# Nanobody substitutions against peptidoglycan-associated lipoprotein

The target is peptidoglycan-associated lipoprotein from unclassified Deltaproteobacteria.

Target sequence: MKKQSLLVVAVTCLALVSACSQQQKKPKTALKTIHFDYDKSNIKSDAAAILKDNATWMQNNSKKSVTIEGHCDERGSFEYNIALGDRRARSAESYLQNLGVSSSRLNTVSYGEEKPVATCHDESCWWQNRRDDFVAK

Starting nanobody, numbered sequentially along the chain: QVQLQESGGGLVQAGGSLRLSCAASAAGFIADFMGWYRQAPGKERAAAAAALTGGQTYAADSVKGRFTISRDNAKNTVYLQMNSLKPEDTAVYYCAAMNLDLGPPVYWGQGTQVTVSS

The predicted pose of the binder on its target:
Amino acid sequence: MKKQSLLVVAVTCLALVSACSQQQKKPKTALKTIHFDYDKSNIKSDAAAILKDNATWMQNNSKKSVTIEGHCDERGSFEYNIALGDRRARSAESYLQNLGVSSSRLNTVSYGEEKPVATCHDESCWWQNRRDDFVAK
Amino acid sequence: QVQLQESGGGLVQAGGSLRLSCAASAAGFIADFMGWYRQAPGKERAAAAAALTGGQTYAADSVKGRFTISRDNAKNTVYLQMNSLKPEDTAVYYCAAMNLDLGPPVYWGQGTQVTVSS
Repeated sequence: MKKQSLLVVAVTCLALVSACSQQQKKPKTALKTIHFDYDKSNIKSDAAAILKDNATWMQNNSKKSVTIEGHCDERGSFEYNIALGDRRARSAESYLQNLGVSSSRLNTVSYGEEKPVATCHDESCWWQNRRDDFVAK
Repeated sequence: QVQLQESGGGLVQAGGSLRLSCAASAAGFIADFMGWYRQAPGKERAAAAAALTGGQTYAADSVKGRFTISRDNAKNTVYLQMNSLKPEDTAVYYCAAMNLDLGPPVYWGQGTQVTVSS
């Protein structure tokens, strides 16, 4: 008799479980890329939101380290873009450290202009290359 | 005013080693990039090796595995360890530095001669 009221509670619990599932933020299962304006390395508000998600991912994956890969579009010298990529990677590194990620779990590398994700010669491609990628190890 | 002071050049036998150093003398100057370029007789100046503030390094294919660059950010100083030297490495070696906030001008040292005898 009392166990058959569990079926009604189970239906209610299924609805509550569905509501709890809708309340739970879908966990970020991959680290997301951030982007930069031309010739800039500062963390804008959209990038800051992504870095908070990446920091949460790292807190939930405490044994993983992350390499931050800095990238530029094709405009500028090799030397300039390697240095700018390094600043972009280090800017994200500093932001994650300020969110509580241990420095021992973070590494930076710059690829400058050498690893584009888009190769056309206008802004439709260039914005995609002005980025940091995050690679778990 | 950024001044770059190179030292450590000289004459060495093939197969030998030299260590170059370069210090940047400027209050408040922090180089995003420090590197070594070389100019062999009759050739254009070419990059040999570079080091970034974040610790990443690069070396030209012709010197990869033989030259090692390092830097001490606190001293604003870059070093080039040159091993297994060949006569083809004979050149004037120039220290270079760049700060992105000052725009694209590369600051250059006066150069130091490296001569590798066969």

Nothing here is measured: all structures and outcomes are computed predictions.

## Step 1: T53L

Thr53, in the nanobody's CDR2, rests against the target's Arg90. For the T53L variant, we'd expect stronger binding than for the starting design. Leu53 keeps the same partner, and its larger hydrocarbon side chain probably covers the nonpolar stem of the arginine better. This variant becomes the template for further substitutions.

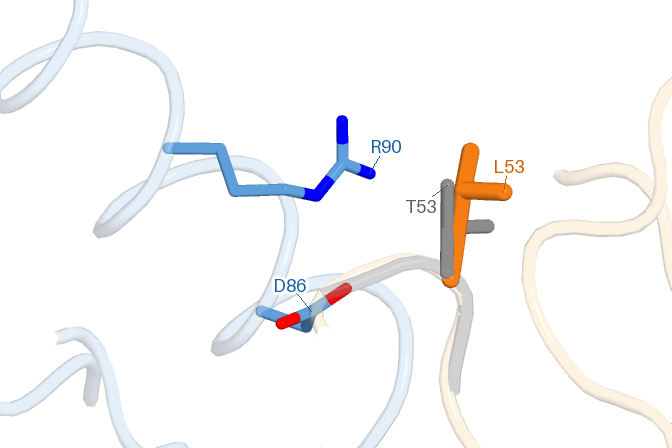
T53L near the target's Asp86 and Arg90, with the old side chain in gray, the new one in orange and target residues in blue. The close-ups each come from a single predicted structure, whose polar contacts are dashed; a bond that most other predictions lack is treated as absent in the text.

## Step 2: L53M and L100E

The template's Leu53 touches target Arg90, while Leu100 in CDR3 lies against the target's helical residues Tyr80, Ala83, Leu84 and Arg87. With L53M and L100E together, predicted binding is greatly diminished. The nanobody can no longer be placed reliably. Burying a carboxylate in the largely nonpolar patch around position 100 is a plausible cause, but the two effects cannot be separated. Neither substitution is kept.

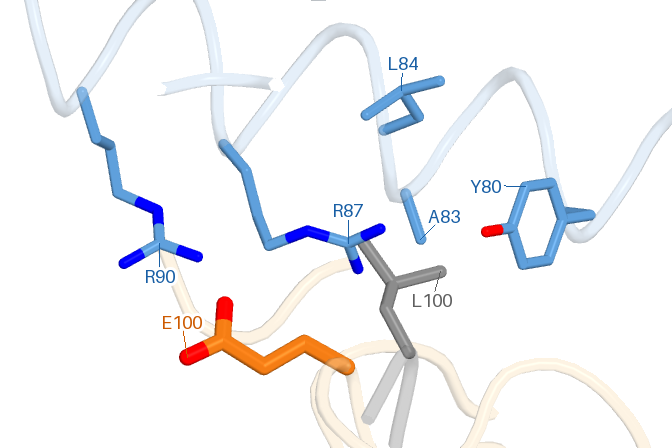
L100E with the target's Tyr80, Ala83, Leu84, Arg87 and Arg90.

## Step 3: D32L

Asp32 in CDR1 forms salt bridges with the target's Arg87 and Arg90. For the D32L variant, the computed affinity declines steeply. No trustworthy binding arrangement emerges. Leucine is close to aspartate in size but uncharged, which suggests that the arginine pair needs a negative partner here. Asp32 stays.

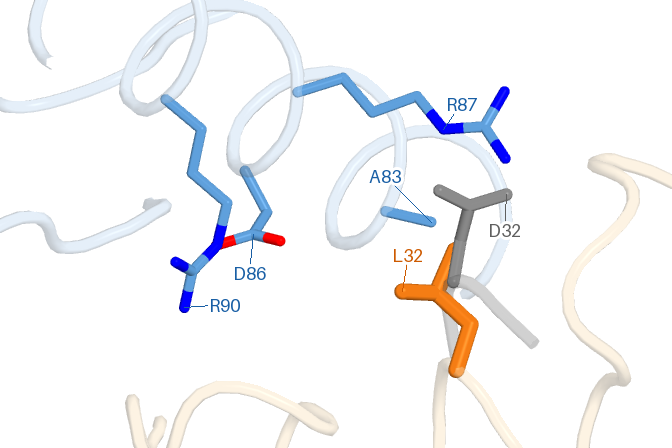
D32L with the target's Ala83, Asp86, Arg87 and Arg90.

## Step 4: Q56Y

Gln56 in CDR2 lies along a target strand, touching Val109 and Ser110 and hydrogen bonding to the Ser110 backbone. The short version for Q56Y: likely much worse binding.

Tyr56 retains only the Val109 contact. The nearby binder residue Tyr58 also loses its contact with target Ile82 and its own hydrogen bond to the Ser110 backbone. The bulky ring apparently cannot replace the amide and unsettles its neighbor as well. The template is unchanged.

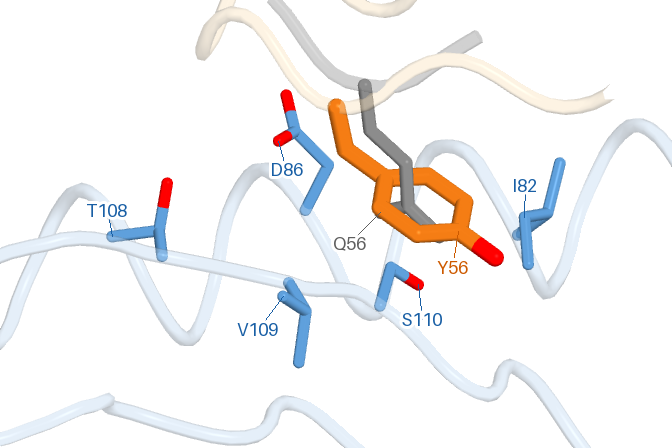
Q56Y with the target's Ile82, Asp86, Thr108, Val109 and Ser110.

## Step 5: A31M and G54S

Ala31 in CDR1 has no consistent contact with the target, and Gly54 in CDR2 hydrogen bonds through its backbone to target Asp86. With A31M and G54S adopted, the target is predicted to be held more tightly.

Ser54 keeps the backbone bond, adds a side-chain hydrogen bond to Asp86 and touches Arg90. Met31 still finds no lasting partner, while the binder's Val106 gains a contact with target Glu79. The serine's new interactions offer a possible explanation, though this step cannot divide the credit. Both substitutions enter the template.

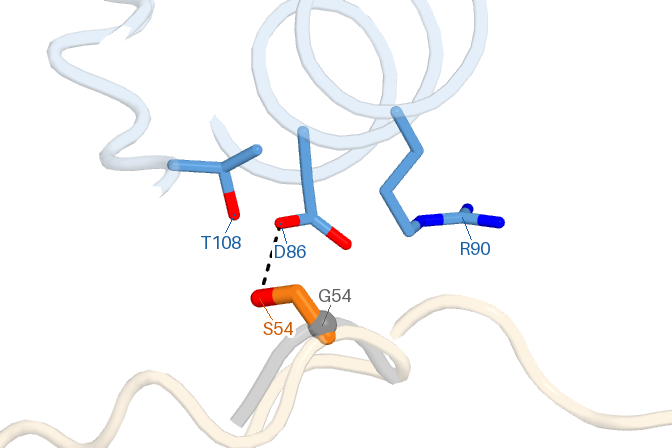
G54S with the target's Asp86, Arg90 and Thr108.

## Step 6: S54A

The template's Ser54 bonds to target Asp86 through both backbone and side chain, and touches Arg90. Variant S54A gives a predicted loss of affinity. Ala54 preserves the backbone bond and the Arg90 contact, lacking only the hydroxyl and its hydrogen bond. That bond therefore seems to contribute, and Ser54 is retained.

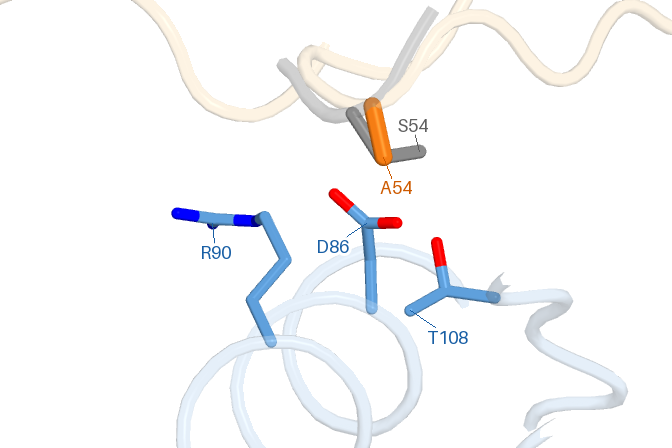
S54A with the target's Asp86, Arg90 and Thr108.

## Step 7: P104V

Pro104 in CDR3 sits against the target's Tyr80. For the P104V variant, we'd expect binding about on par with the template's. Val104 makes no persistent contact, and the binder's Val106 loses touch with target Glu79. Both contacts appear to be peripheral, since so little changes without them. The template keeps its proline.

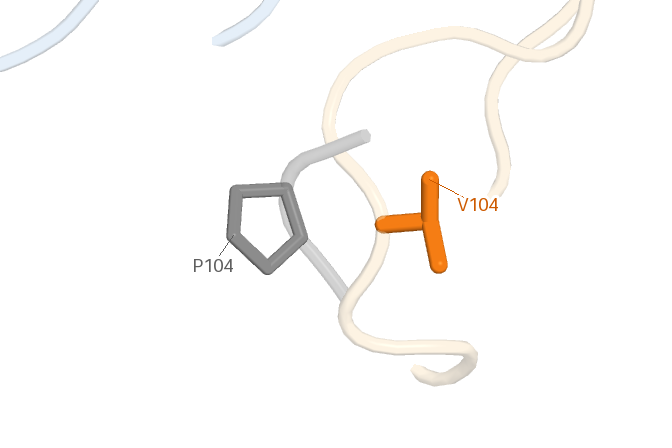
P104V, with the old binder overlaid on the new pose and no target residue near enough to draw.

## Step 8: Q56E

The binder's Gln56 contacts target Val109 and Ser110, with a hydrogen bond to the latter's backbone. In mutant Q56E, modelled target binding is diminished. Glu56 still touches Val109 and bonds to the Ser110 backbone, but it makes less contact with Ser110 and brings a negative charge close to target Asp86. Repulsion between the carboxylates probably undermines an otherwise similar shape. Gln56 remains.

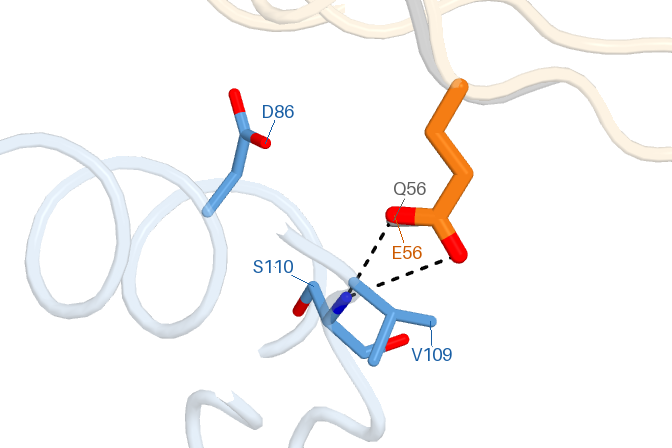
Q56E with the target's Asp86, Val109 and Ser110.

## Step 9: S54E

Ser54 links the nanobody to target Asp86 by hydrogen bonds and leans on Arg90. For the S54E variant, the predicted affinity declines. Glu54 touches Arg90 and forms a salt bridge with it, but the bonds to Asp86 vanish and the binder's Leu53 loses its Arg90 contact. The new ion pair seems not to repay those losses, and the template stands.

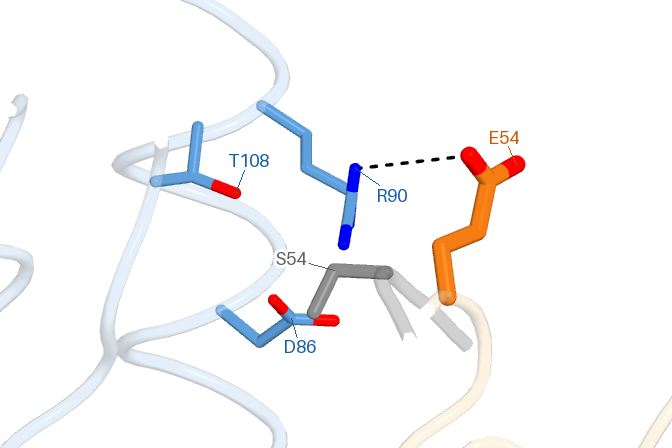
S54E with the target's Asp86, Arg90 and Thr108.

## Step 10: Y58F

In the template, Tyr58 of CDR2 rests on target Ile82 and hydrogen bonds to the Ser110 backbone. The short version for Y58F: likely better binding.

Phe58 keeps the Ile82 contact and gives up the hydrogen bond, so the contacts alone do not explain the gain. Perhaps removing water from the hydroxyl costs more than its bond returns, and a plain ring suits the nonpolar isoleucine better. Y58F is carried forward.

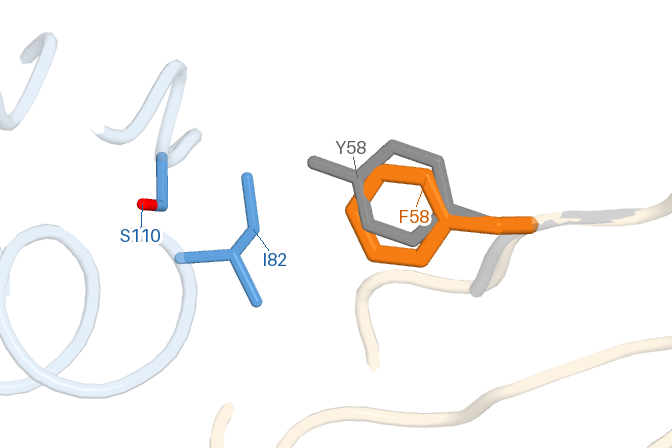
Y58F with the target's Ile82 and Ser110.

## Step 11: Q56F

With Phe58 in the template, the binder's Gln56 still touches target Val109 and Ser110 and bonds to the strand's backbone. Should Q56F be adopted, the target is expected to be held more weakly. Phe56 touches both residues but cannot form the hydrogen bond, while Phe58 picks up a contact with target Phe78. Nonpolar contact seems an inadequate replacement for the amide's bond. The substitution is dropped.

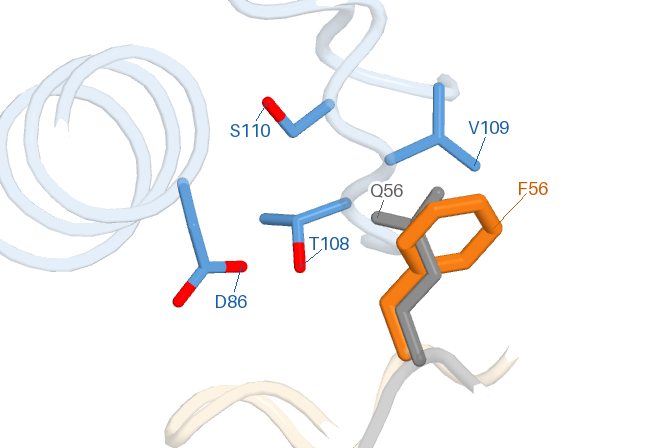
Q56F with the target's Asp86, Thr108, Val109 and Ser110.

## Step 12: Q56S

The template's Gln56 reaches across to target Val109 and Ser110, including the Ser110 backbone. Variant Q56S gives a large predicted loss of affinity. Ser56 only grazes target Thr108. Although polar, serine is probably too short to make the glutamine's contacts, so the template is left as it is.

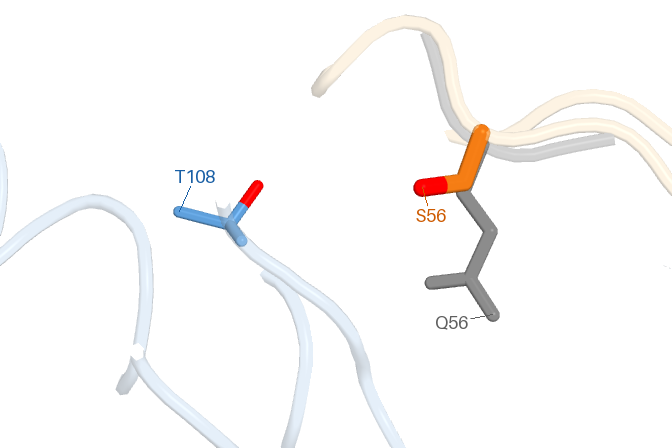
Q56S near the target's Thr108, with the old binder overlaid on the new pose.

## Step 13: Q56I

The binder's Gln56 combines contact with target Val109 and Ser110 with a hydrogen bond to the strand. For the Q56I variant, we'd expect binding to be far weaker than the template's. Ile56 touches only Val109. Its branched, nonpolar side chain suits a valine neighbor but offers the backbone nothing to bond to, which probably accounts for part of the drop. Glutamine stays.

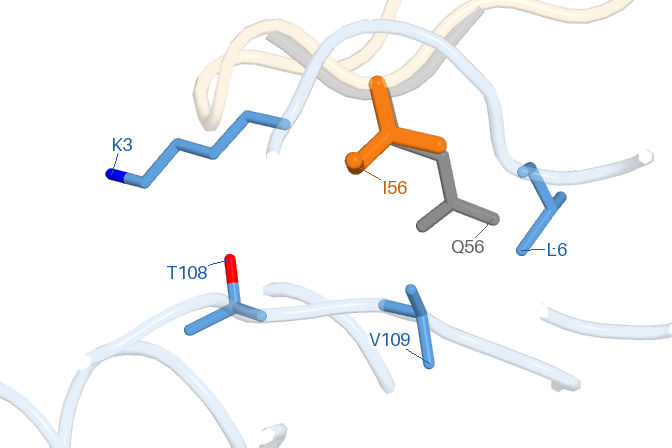
Q56I near the target's Lys3, Leu6, Thr108 and Val109, with the old binder overlaid on the new pose.

## Step 14: L53F

Leu53 in CDR2 lies against target Arg90. In mutant L53F, predicted target binding is essentially preserved. Phe53 contacts the same arginine, suggesting that either large nonpolar side chain covers it adequately and that the ring adds little. The template retains leucine.

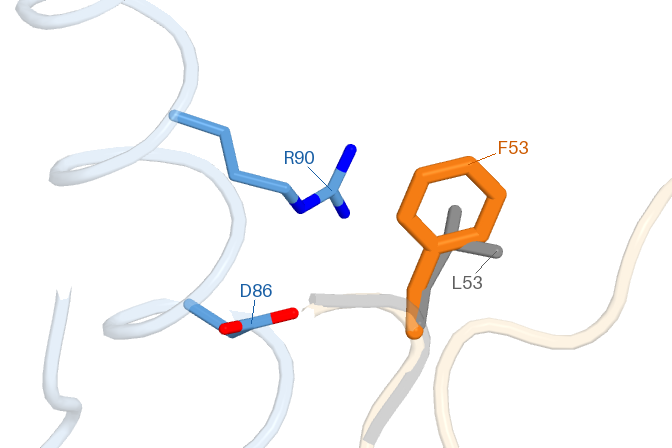
L53F with the target's Asp86 and Arg90.

## Step 15: S54R

The binder's Ser54 hydrogen bonds to target Asp86 and touches Arg90. For the S54R variant, the computed affinity declines. Arg54 keeps the Arg90 contact and reaches a salt bridge with target Glu93, but the Asp86 bonds are gone and the binder's Asp32 loses its salt bridge to Arg90. As with glutamate, a long charged side chain appears to displace more than it adds. Ser54 stays.

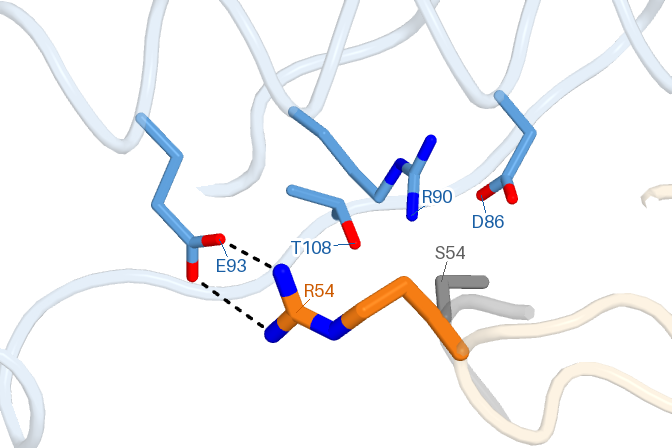
S54R with the target's Asp86, Arg90, Glu93 and Thr108.

## The final design

The best design is the template from step 10, carrying A31M, T53L, G54S and Y58F. It is predicted to bind far better than the starting nanobody, with a confidently modelled interface.

Final sequence: QVQLQESGGGLVQAGGSLRLSCAASAAGFIMDFMGWYRQAPGKERAAAAAALLSGQTFAADSVKGRFTISRDNAKNTVYLQMNSLKPEDTAVYYCAAMNLDLGPPVYWGQGTQVTVSS

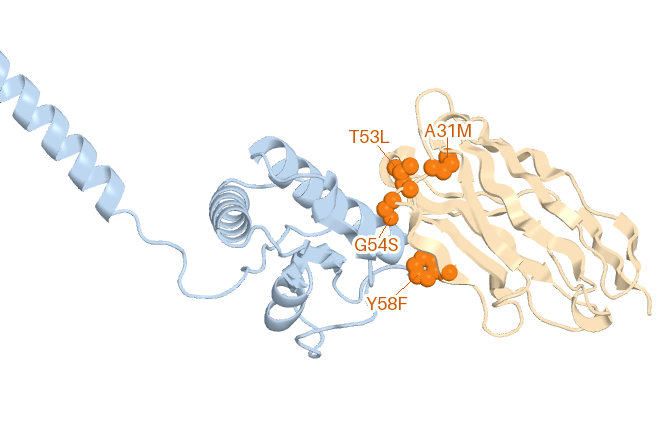
The whole final complex, with the target in pale blue, the binder in pale orange and side chains that differ from the start as orange spheres.

## What the predictions favor

The interface centers on the target's helical surface from Glu79 to Arg90, plus the strand at Val109 and Ser110.

Around the target's arginines, the predictions favor acidic side chains alongside nonpolar cover. The binder's Asp32 pairs with Arg87 and Arg90, and Asp101 also pairs with Arg87. Leucine or phenylalanine at binder position 53 covers Arg90.

At target Asp86, they favor a small hydrogen-bond donor: serine at binder position 54 outperforms alanine, glutamate and arginine. At the strand, they favor a long, neutral, polar side chain, with glutamine at binder position 56 ahead of every replacement tried.

Target Ile82 suits nonpolar partners, with phenylalanine preferred to tyrosine at binder position 58. The binder's Leu100 covers the patch from Tyr80 to Arg87, though it is never varied alone. Binder residues Phe33, Tyr37, Leu52 and Met98 also contact the helical surface but are untested, while the Pro104 contact appears dispensable.

The predictions argue against removing the charge at position 32, replacing Gln56 with a short, nonpolar, aromatic or acidic residue, and trading the Asp86 hydrogen bonds for new salt bridges. More tentatively, they also disfavor a negative charge at position 100.